# Antibody Fv design against Acinetobacter Blc

The binder covers a face of β-strands, rich in arginine and lysine, and the adjoining loops of Blc, an outer membrane lipoprotein from Acinetobacter. All structures and binding outcomes here are computed predictions, and none comes from an assay.

Target sequence: MKRKKLVTVTALAIGLATLAYRKKKHAEHRPHAVDQINLERYLGQWYEIAHLPNYFQKTSSTDTTASYRLNPDQTIAVKNRCLDPKGRVRIAQGTAYAQNKGKSELKVSFLPKGLKWLPCSKGDYWVLRIDPHYQTALVGDGAHKYLWLLSRTPTIAQDTYDSFIATAKEQGFPVEKLHRTQHTRSQ

Starting Fv: VH: EVQLVESGGGLVQPGGSLRLSCAASGFTLSNFFLHWVRQAPGKGLEWIGEILAQGGATNVHEKFKDRFTISVDKAKNSAYLQMNSLRAEDTAVYYCTRDFTPSFSSGGFGVWGQGTLVTVSS VL: DIQLTQSPSSLSASVGDRVTITCRASESLSNYYYSSLQWYQQKPGKAPKLLIYAASKLLSGVPSRFSGSGSGTDFTLTISSLQPEDFATYYCQQVFSNYTFGQGTKLEIK

Computed backbone of the complex, before any changes:
């Protein structure tokens, strides 16, 4: 009786400590957005260079771009464009909302304003890394589920690619699953 | 006030060329997609193409891309439609328009110019 | 290109009538979040004016007698009580794959 109760209490305490250690380890691997971005320099068109597989992008799509502009109310208009496997243009439009003073942590919504502010209706858009000339950007979420490598040009040097992917790996993203985006059209 | 004004329309012979202008005032053009849309007399609306003025990225409908080119001059806060090898069926009123979606996820053409008439006739 | 077919091509109605105009797309215009369909009003000699976006959302300043509904391939513009200033041509537009307009519906006063 006493040995059984003591072993049970000890096993429970070890289990709780293990759970706390796992939670701490996950928190230490959370992605970090840069402190700030210059939003005006971030606006315009970005080519997708690579992305983690996700439910709304088919890996057979090509020529994926994201374009950002400032709305009069200071929200950010998002226009995503790609070609489907049959070469047809596909467009999705949404709105981005800055979440911090540095404008490096955003939420993106494709829902109309009236359906608004459901907590799960928006995706994270965190700028994890951007070069000083605003030519290459790494964007992801807080749960390591989504990741995009973006460039002002449809191709980038392999050294630049490797450097940005190393940053994503250091922040806990499963970079081995990345798909390189094909670009087939002249700019 | 936010405004778009088209100019440069007129009479041109088949095979000729025209450049249409779209002057923006009350906002910075480079922050927006600008579109060209035409309407032949008594007919419906036909989208020609778009430009994101920042960076100059264009998307012109396949029907027009070998004859029509869209460009922007940031210093003049203006966009242009260069039309070459004009045909009688290109006779239309040409509009420039800005897509506009404040706090909203879908694109719509919220700001239009009054249009400029192009007549292609011998 | 996605084809948009409006019905009817023309319509005569009286002030106070309820008017409906339909727009059918050759393929679905809906994603997980919204339908990529707009409605415009155009009066003779004037540029088009945006009324409805994302199939059902009224642009600020548009009278509440205008409403939009539908999803997938089938969409409707409704004017609940027609006013004299509503005499115009109405266009639907898809923005799912480039930008295509319907052929228009001319609304005339009886």
């Amino acid at each position: 009786m006493k040995r059984k109760k003591l072993v049970t209490v000890t096993a429970l305490a070890i289990g709780l400590a293990t759970l706390a250690y796992r939670k701490k380890k996950h928190a230490e691997h959370r992605p970090h957005a840069v402190d700030q971005i210059n939003l005006e320099r971030y606006l315009g068109q970005w080519y997708e260079i690579a992305h983690l597989p996700n439910y709304f992008q088919k890996t057979s799509s090509t020529d994926t771009t994201a374009s950002y502009r400032l709305n009069p109310d200071q929200t950010i208009a998002v226009k995503n464009r790609c070609l489907d496997p049959k070469g047809r243009v596909r467009i999705a439009q949404g709105t981005a909302y800055a979440q911090n003073k540095g404008k490096s942590e955003l939420k993106v919504s494709f829902l109309p304003k009236g359906l608004k502010w459901l907590p799960c209706s928006k995706g994270d858009y965190w700028v994890l890394r951007i070069d000083p000339h605003y030519q290459t950007a790494l964007v992801g979420d807080g749960a390591h589920k989504y990741l995009w490598l973006l460039s002002r040009t449809p191709t980038i040097a392999q050294d630049t690619y490797d450097s940005f992917i190393a940053t994503a790996k250091e922040q806990g993203f499963p970079v081995e699953k990345l798909h390189r985006t094909q670009h087939t059209r002249s700019q | 006030e936010v405004q778009l004004v088209e100019s440069g329309g007129g009479l041109v012979q088949p095979g000729g060329s025209l450049r249409l202008s779209c002057a923006a005032s009350g906002f910075t053009l480079s922050n927006f997609f600008l579109h060209w849309v035409r309407q032949a007399p008594g007919k419906g609306l036909e989208w020609i193409g778009e430009i994101l003025a920042q960076g100059g990225a264009t998307n012109v409908h396949e029907k027009f891309k070998d004859r029509f080119t869209i460009s922007v001059d940031k210093a003049k806060n203006s966009a242009y439609l260069q039309m070459n090898s004009l045909r009688a069926e290109d006779t239309a009123v040409y509009y420039c328009t800005r897509d506009f979606t404040p706090s909203f996820s879908s694109g719509g053409f919220g700001v239009w110019g009054q249009g400029t008439l192009v007549t292609v006739s011998s | 290109d996605i084809q948009l077919t409006q019905s009817p091509s023309s319509l005569s109605a009286s002030v106070g009538d309820r008017v409906t105009i339909t727009c059918r797309a050759s393929e679905s215009l809906s994603n997980y979040y919204y339908s990529s369909l707009q409605w415009y009003q155009q009066k003779p000699g004037k540029a088009p004016k945006l009324l409805i976006y994302a199939a059902s959302k009224l642009l600020s300043g548009v009278p509440s007698r205008f409403s939009g509904s539908g999803s997938g391939t089938d969409f409707t513009l409704t004017i609940s009580s027609l006013q004299p200033e509503d005499f115009a041509t109405y266009y639907c537009q898809q923005v799912f794959s480039n930008y295509t307009f319907g052929q228009g519906t001319k609304l005339e006063i009886k």

Numbering is sequential along each chain, with no antibody scheme applied. Binder residues are marked VH or VL, and all others belong to Blc. Each mutant is compared with the template, the best design up to that point.

## VH D99->A + F100->M

In CDR-H3, VH D99 forms salt bridges with R69 and K79, while VH F100 grazes R69. Replacing both is predicted to be very harmful, and no reliable binding mode emerges. Leaving the basic pair without its acidic partner is a likely cause, though neither mutation is tested alone.

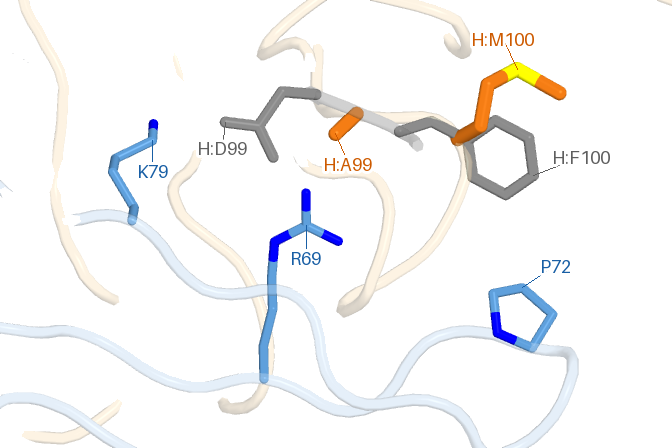
VH D99->A + F100->M laid onto the template pose near R69 and K79, with old side chains gray, new ones orange and target residues blue. Dashes in these pictures mark polar contacts in a single prediction; the text follows the consensus of the predictions, so the two can differ.

## VL Y33->S + S97->Y + N98->P

VL Y33 hydrogen-bonds to Y55 and rests on F110 and L111. In CDR-L3, VL S97 bonds to R90 and the V89 backbone, and VL N98 lies against V89. The mutant comes out far behind in the prediction, with its placement uncertain. Serine gives up aromatic packing, while tyrosine and proline may distort the loop lining Blc's strand.

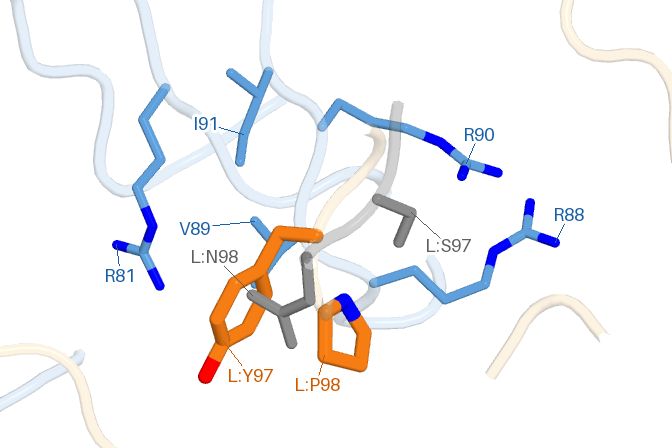
VL S97->Y + N98->P laid onto the template pose beside V89, R90 and I91.

## VH Q54->S + S103->L + S105->T

VH Q54 leans on L43. VH S103 skims a patch including N71, T95 and Y97, and VH S105 brushes Q93 and T95. Computed binding goes down sharply, leaving no dependable pose. These modest contacts do not explain so large a loss.

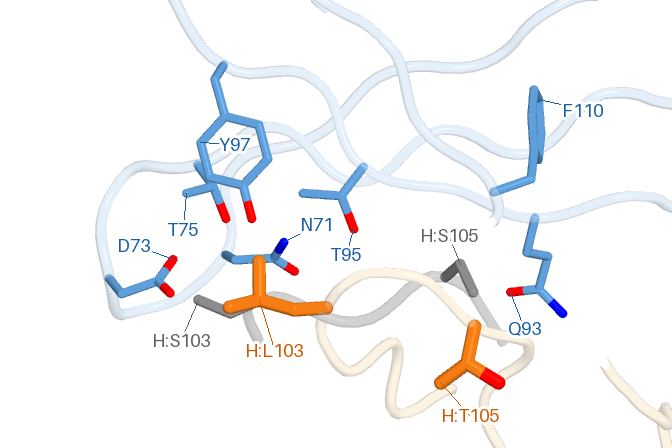
VH S103->L + S105->T near N71, Q93, T95 and Y97.

## VH F104->L + G107->T + VL Y34->R

VH F104 sits against P112 and bonds through its backbone to T95, as VH G107 does to Q93. VL Y34 contacts Q93 and F110 and bonds to the Q93 backbone. The calculation strongly disfavors this mutant and cannot place it with confidence. Losing aromatic rings and adding positive charge near a basic surface could both contribute.

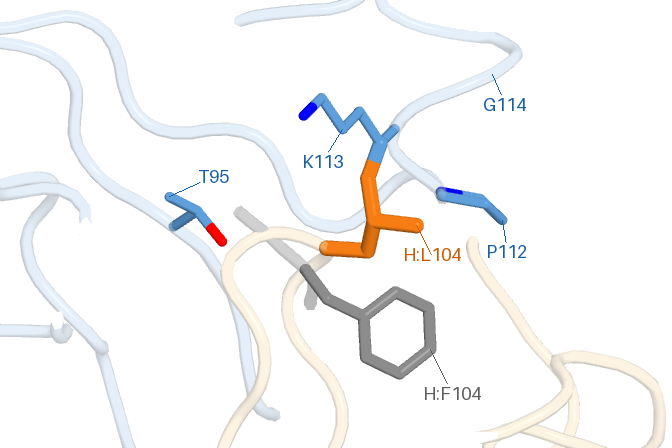
VH F104->L near T95, P112 and K113.

## VH P102->L + VL Y33->S + K57->N

VH P102 only grazes N71, and VL K57 only grazes P112, whereas VL Y33 engages Y55, F110 and L111. The set is predicted to diminish binding greatly, and the complex is poorly defined. Both mutants carrying VL Y33->S fare badly, which suggests the ring matters without proving it.

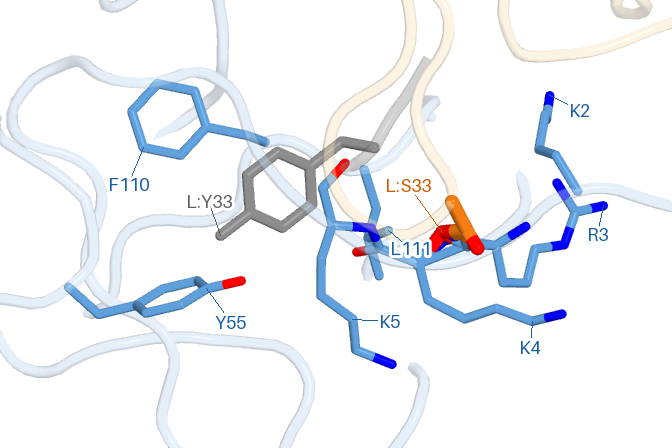
VL Y33->S near Y55, F110 and L111.

## VH S105->D + S106->D + G107->N

VH S105 and VH S106 lightly touch Q93, the former also T95, and the VH G107 backbone bonds to Q93. The change is predicted to be harmless but brings no gain, so the template stays. None of the new residues holds a steady contact. VH F104 shifts from T95 and P112 to N71, while VH S103 picks up T95, so the loop appears to compensate by rearranging.

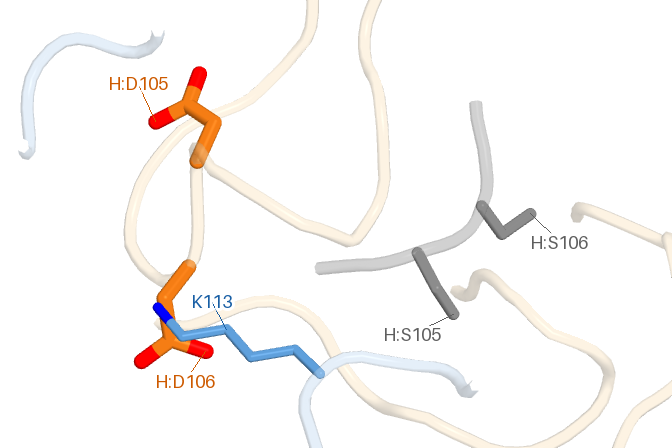
VH S105->D + S106->D near K113, with the old binder laid onto the new pose.

## VH S105->G + VL Y99->F

VH S105 is in light contact with Q93 and T95. VL Y99 hydrogen-bonds to K79 and lies against I91. Predicted binding drops steeply, with no trustworthy pose. Phenylalanine lacks the hydroxyl that reaches K79, though glycine may also loosen CDR-H3.

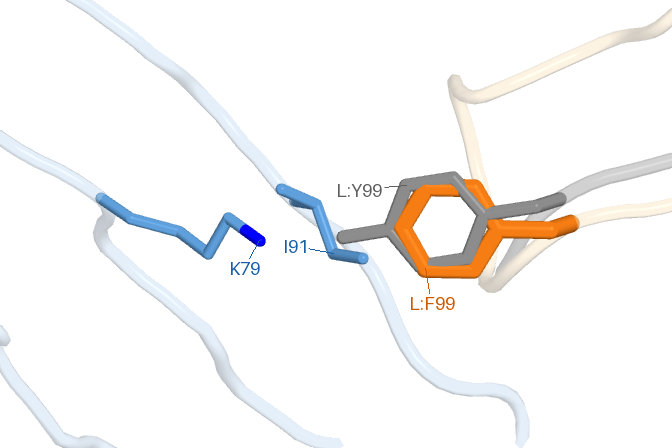
VL Y99->F beside K79 and I91.

## VL K57->Q

VL K57, in CDR-L2, just reaches P112. This mutant comes out ahead in the prediction and becomes the template. The glutamine settles against P112 and bonds to the G114 backbone, although VH D99 loses its bridge to R69. A neutral amide probably suits a region bearing K113 and K116 better than another positive charge.

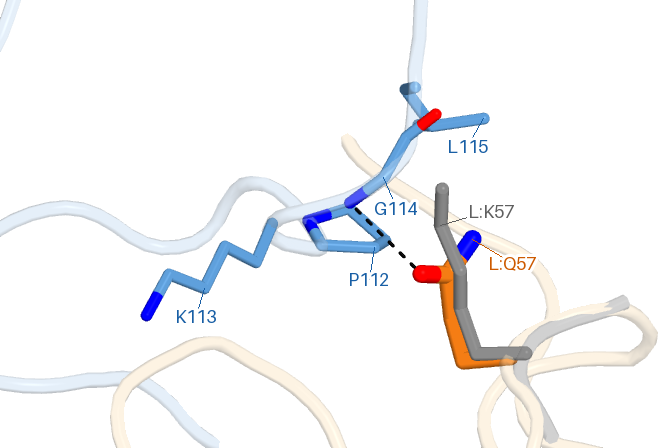
VL K57->Q beside P112, K113 and G114.

## VH D99->E + F104->Y + VL N31->Q

In this template VH D99 pairs with K79, VH F104 rests on K113, and VL N31 brushes A92. Computed binding goes up, and all three mutations are carried forward.

VH E99 bridges both R69 and K79. VH Y104 contacts Y97, P112, K113 and K116, bonding to K116 and, through its backbone, to T95. VL Q31 meets A92 and bonds to the I91 backbone. Each keeps similar chemistry with a longer reach, which may explain the gain, but their separate shares are unknown.

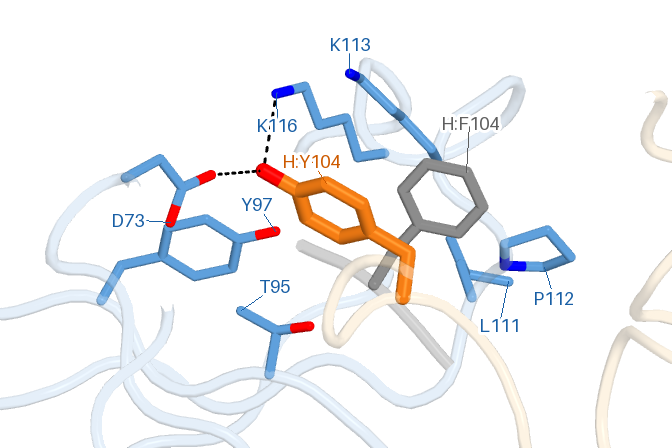
VH F104->Y among T95, Y97, P112, K113 and K116.

## VH S106->D + VL Y99->W

VH S106 now lies against Q93, and VL Y99 still holds K79 and I91. The pair is strongly disfavored by the calculation, and its docking is uncertain. VH S106->D was tolerated earlier in a different setting, so suspicion falls more on tryptophan, which is bulkier and has no hydroxyl.

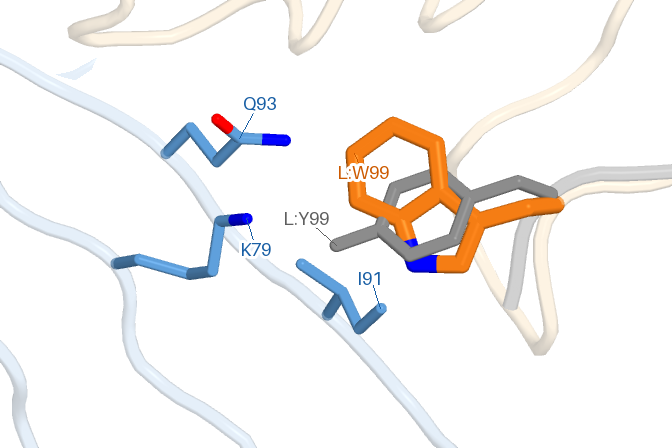
VL Y99->W laid onto the template pose near K79, I91 and Q93.

## VH A57->K + N59->W + VL Y99->M

VH A57 contacts Q45, VH N59 contacts R81, and VL Y99 engages K79 and I91. This combination is predicted to be very harmful and yields no credible pose. Added charge and bulk in CDR-H2 may contribute. Every replacement of VL Y99 accompanies a large loss, though always alongside other mutations.

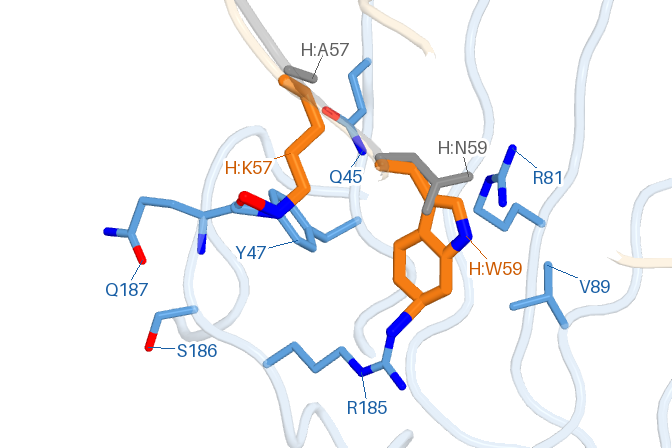
VH A57->K + N59->W near Q45, R81 and R185.

## VL Y53->S

VL Y53 is a framework residue with no lasting target contact. The mutant comes out level in the prediction and is not kept. Serine makes no steady contact either, as expected for a peripheral position. The VH Y104 bond to K116 and the VH S106 contact with Q93 disappear at no evident cost.

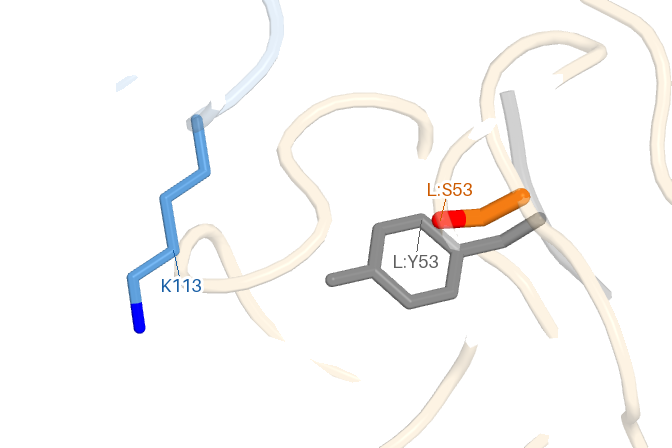
VL Y53->S near K113.

## VL E27->Y

VL E27, in CDR-L1, forms salt bridges with R88 and R90. This single mutation is predicted to diminish binding greatly. Tyrosine only skims the arginines, and VH Y104 loses hold of Y97 and K116. The charge pairing appears to anchor the Fv in a way that a neutral ring cannot.

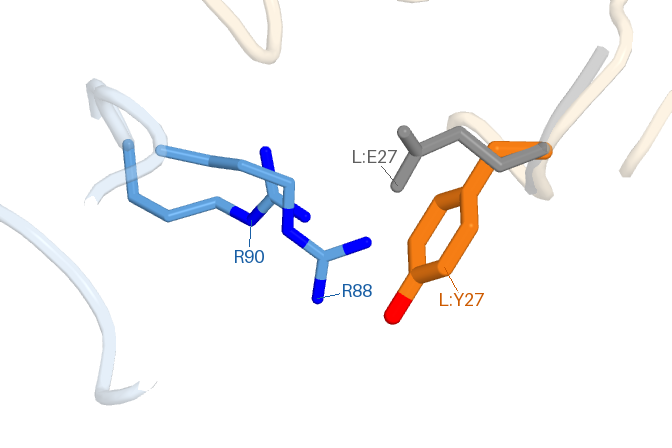
VL E27->Y beside R88 and R90.

## VH A57->L

VH A57 sits against Q45. With leucine, computed binding goes down and the template is retained. VH L57 touches Q187 and bonds through its backbone to Q45, and VH F32 gains contact with R69. However, VH Y104 leaves Y97 and VL S97 loses its bond to R90. The larger side chain may nudge the Fv out of its fit elsewhere.

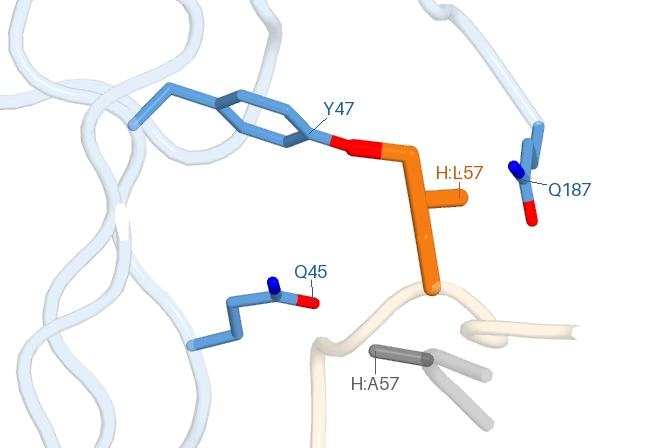
VH A57->L near Q45, Y47 and Q187.

## VH F32->Y + VL Q31->S + S97->N

VH F32 grazes R69. VL Q31 bonds to the I91 backbone and touches A92, while VL S97 bonds to R90 and the V89 backbone. The mutant falls far behind in the prediction, without a settled pose. Both VL mutations plausibly disturb hydrogen bonds along the same strand, one by shortening a side chain and the other by enlarging one.

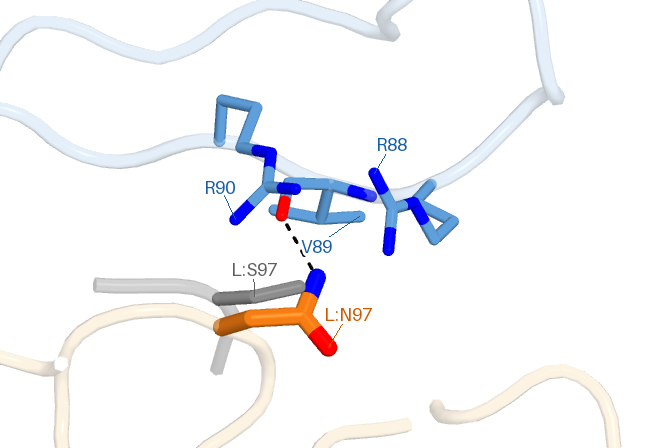
VL S97->N beside R88, V89 and R90.

## VH Q54->L + G107->V

VH Q54 rests on L43, and VH G107 by now only brushes Q93. The pair is predicted to boost binding and becomes the template. VH L54 covers L43 and G44, and VH V107 lies against Q93. VH S106 and VL Y34 give up contacts with Q93, and VL Y34 also leaves F110. Added nonpolar packing probably outweighs these losses, though neither mutation can be credited alone.

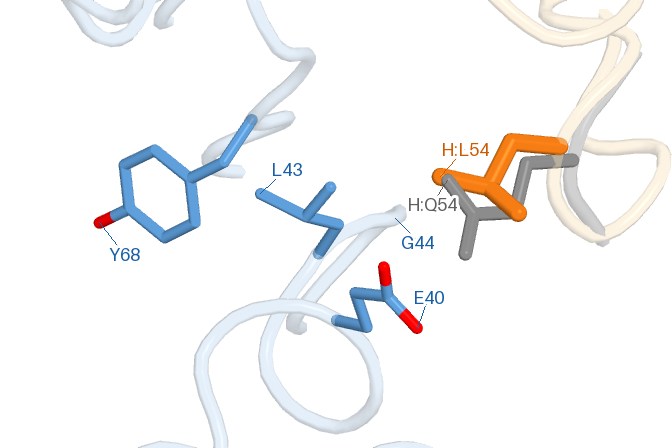
VH Q54->L beside L43 and G44.

## The best design

The best design carries VH Q54->L + D99->E + F104->Y + G107->V + VL N31->Q + K57->Q. It comes out far ahead of the start in the prediction, with a confidently modelled interface.

Its sequence: VH: EVQLVESGGGLVQPGGSLRLSCAASGFTLSNFFLHWVRQAPGKGLEWIGEILALGGATNVHEKFKDRFTISVDKAKNSAYLQMNSLRAEDTAVYYCTREFTPSYSSVGFGVWGQGTLVTVSS VL: DIQLTQSPSSLSASVGDRVTITCRASESLSQYYYSSLQWYQQKPGKAPKLLIYAASQLLSGVPSRFSGSGSGTDFTLTISSLQPEDFATYYCQQVFSNYTFGQGTKLEIK

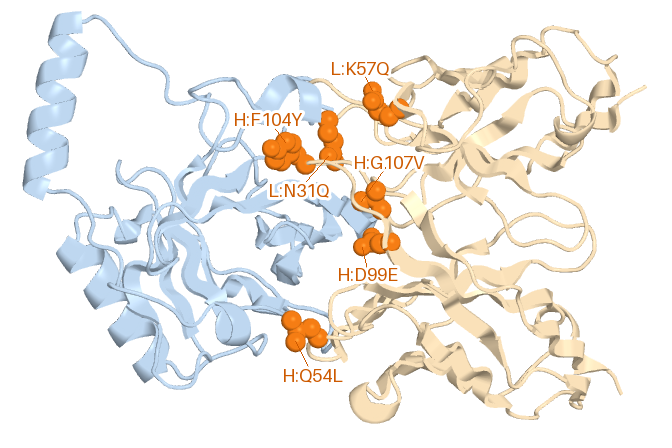
The whole complex, with Blc pale blue, the Fv pale orange and side chains that differ from the start as orange spheres.

## What Blc wants from a binder

The predictions favor acidic side chains aimed at the basic strands: VL E27 at R88 and R90, and VH E50 and VH E99 at K79. They also favor keeping the hydrogen bonds along V89 to I91, made by VL Q31, a small VL S97 and the VL F96 backbone. VL Y99 appears to need both its hydroxyl for K79 and its ring for I91.

Around L111 to K116, the favored designs use aromatic residues at VL 33, VL 34 and VH 104. Neutral glutamine at VL 57 is the only gain isolated by a single mutation, although its contacts do not persist in the best model. Nonpolar VH L54 and VH V107 are favored as a pair, against L43 and Q93 respectively.

The calculation disfavors trading the VL 27 acid for a ring and enlarging VH A57. With less certainty, it argues against removing the VH 99 acid, replacing interface tyrosines or reshaping CDR-L3. Extra acids that find no partner bring no predicted benefit.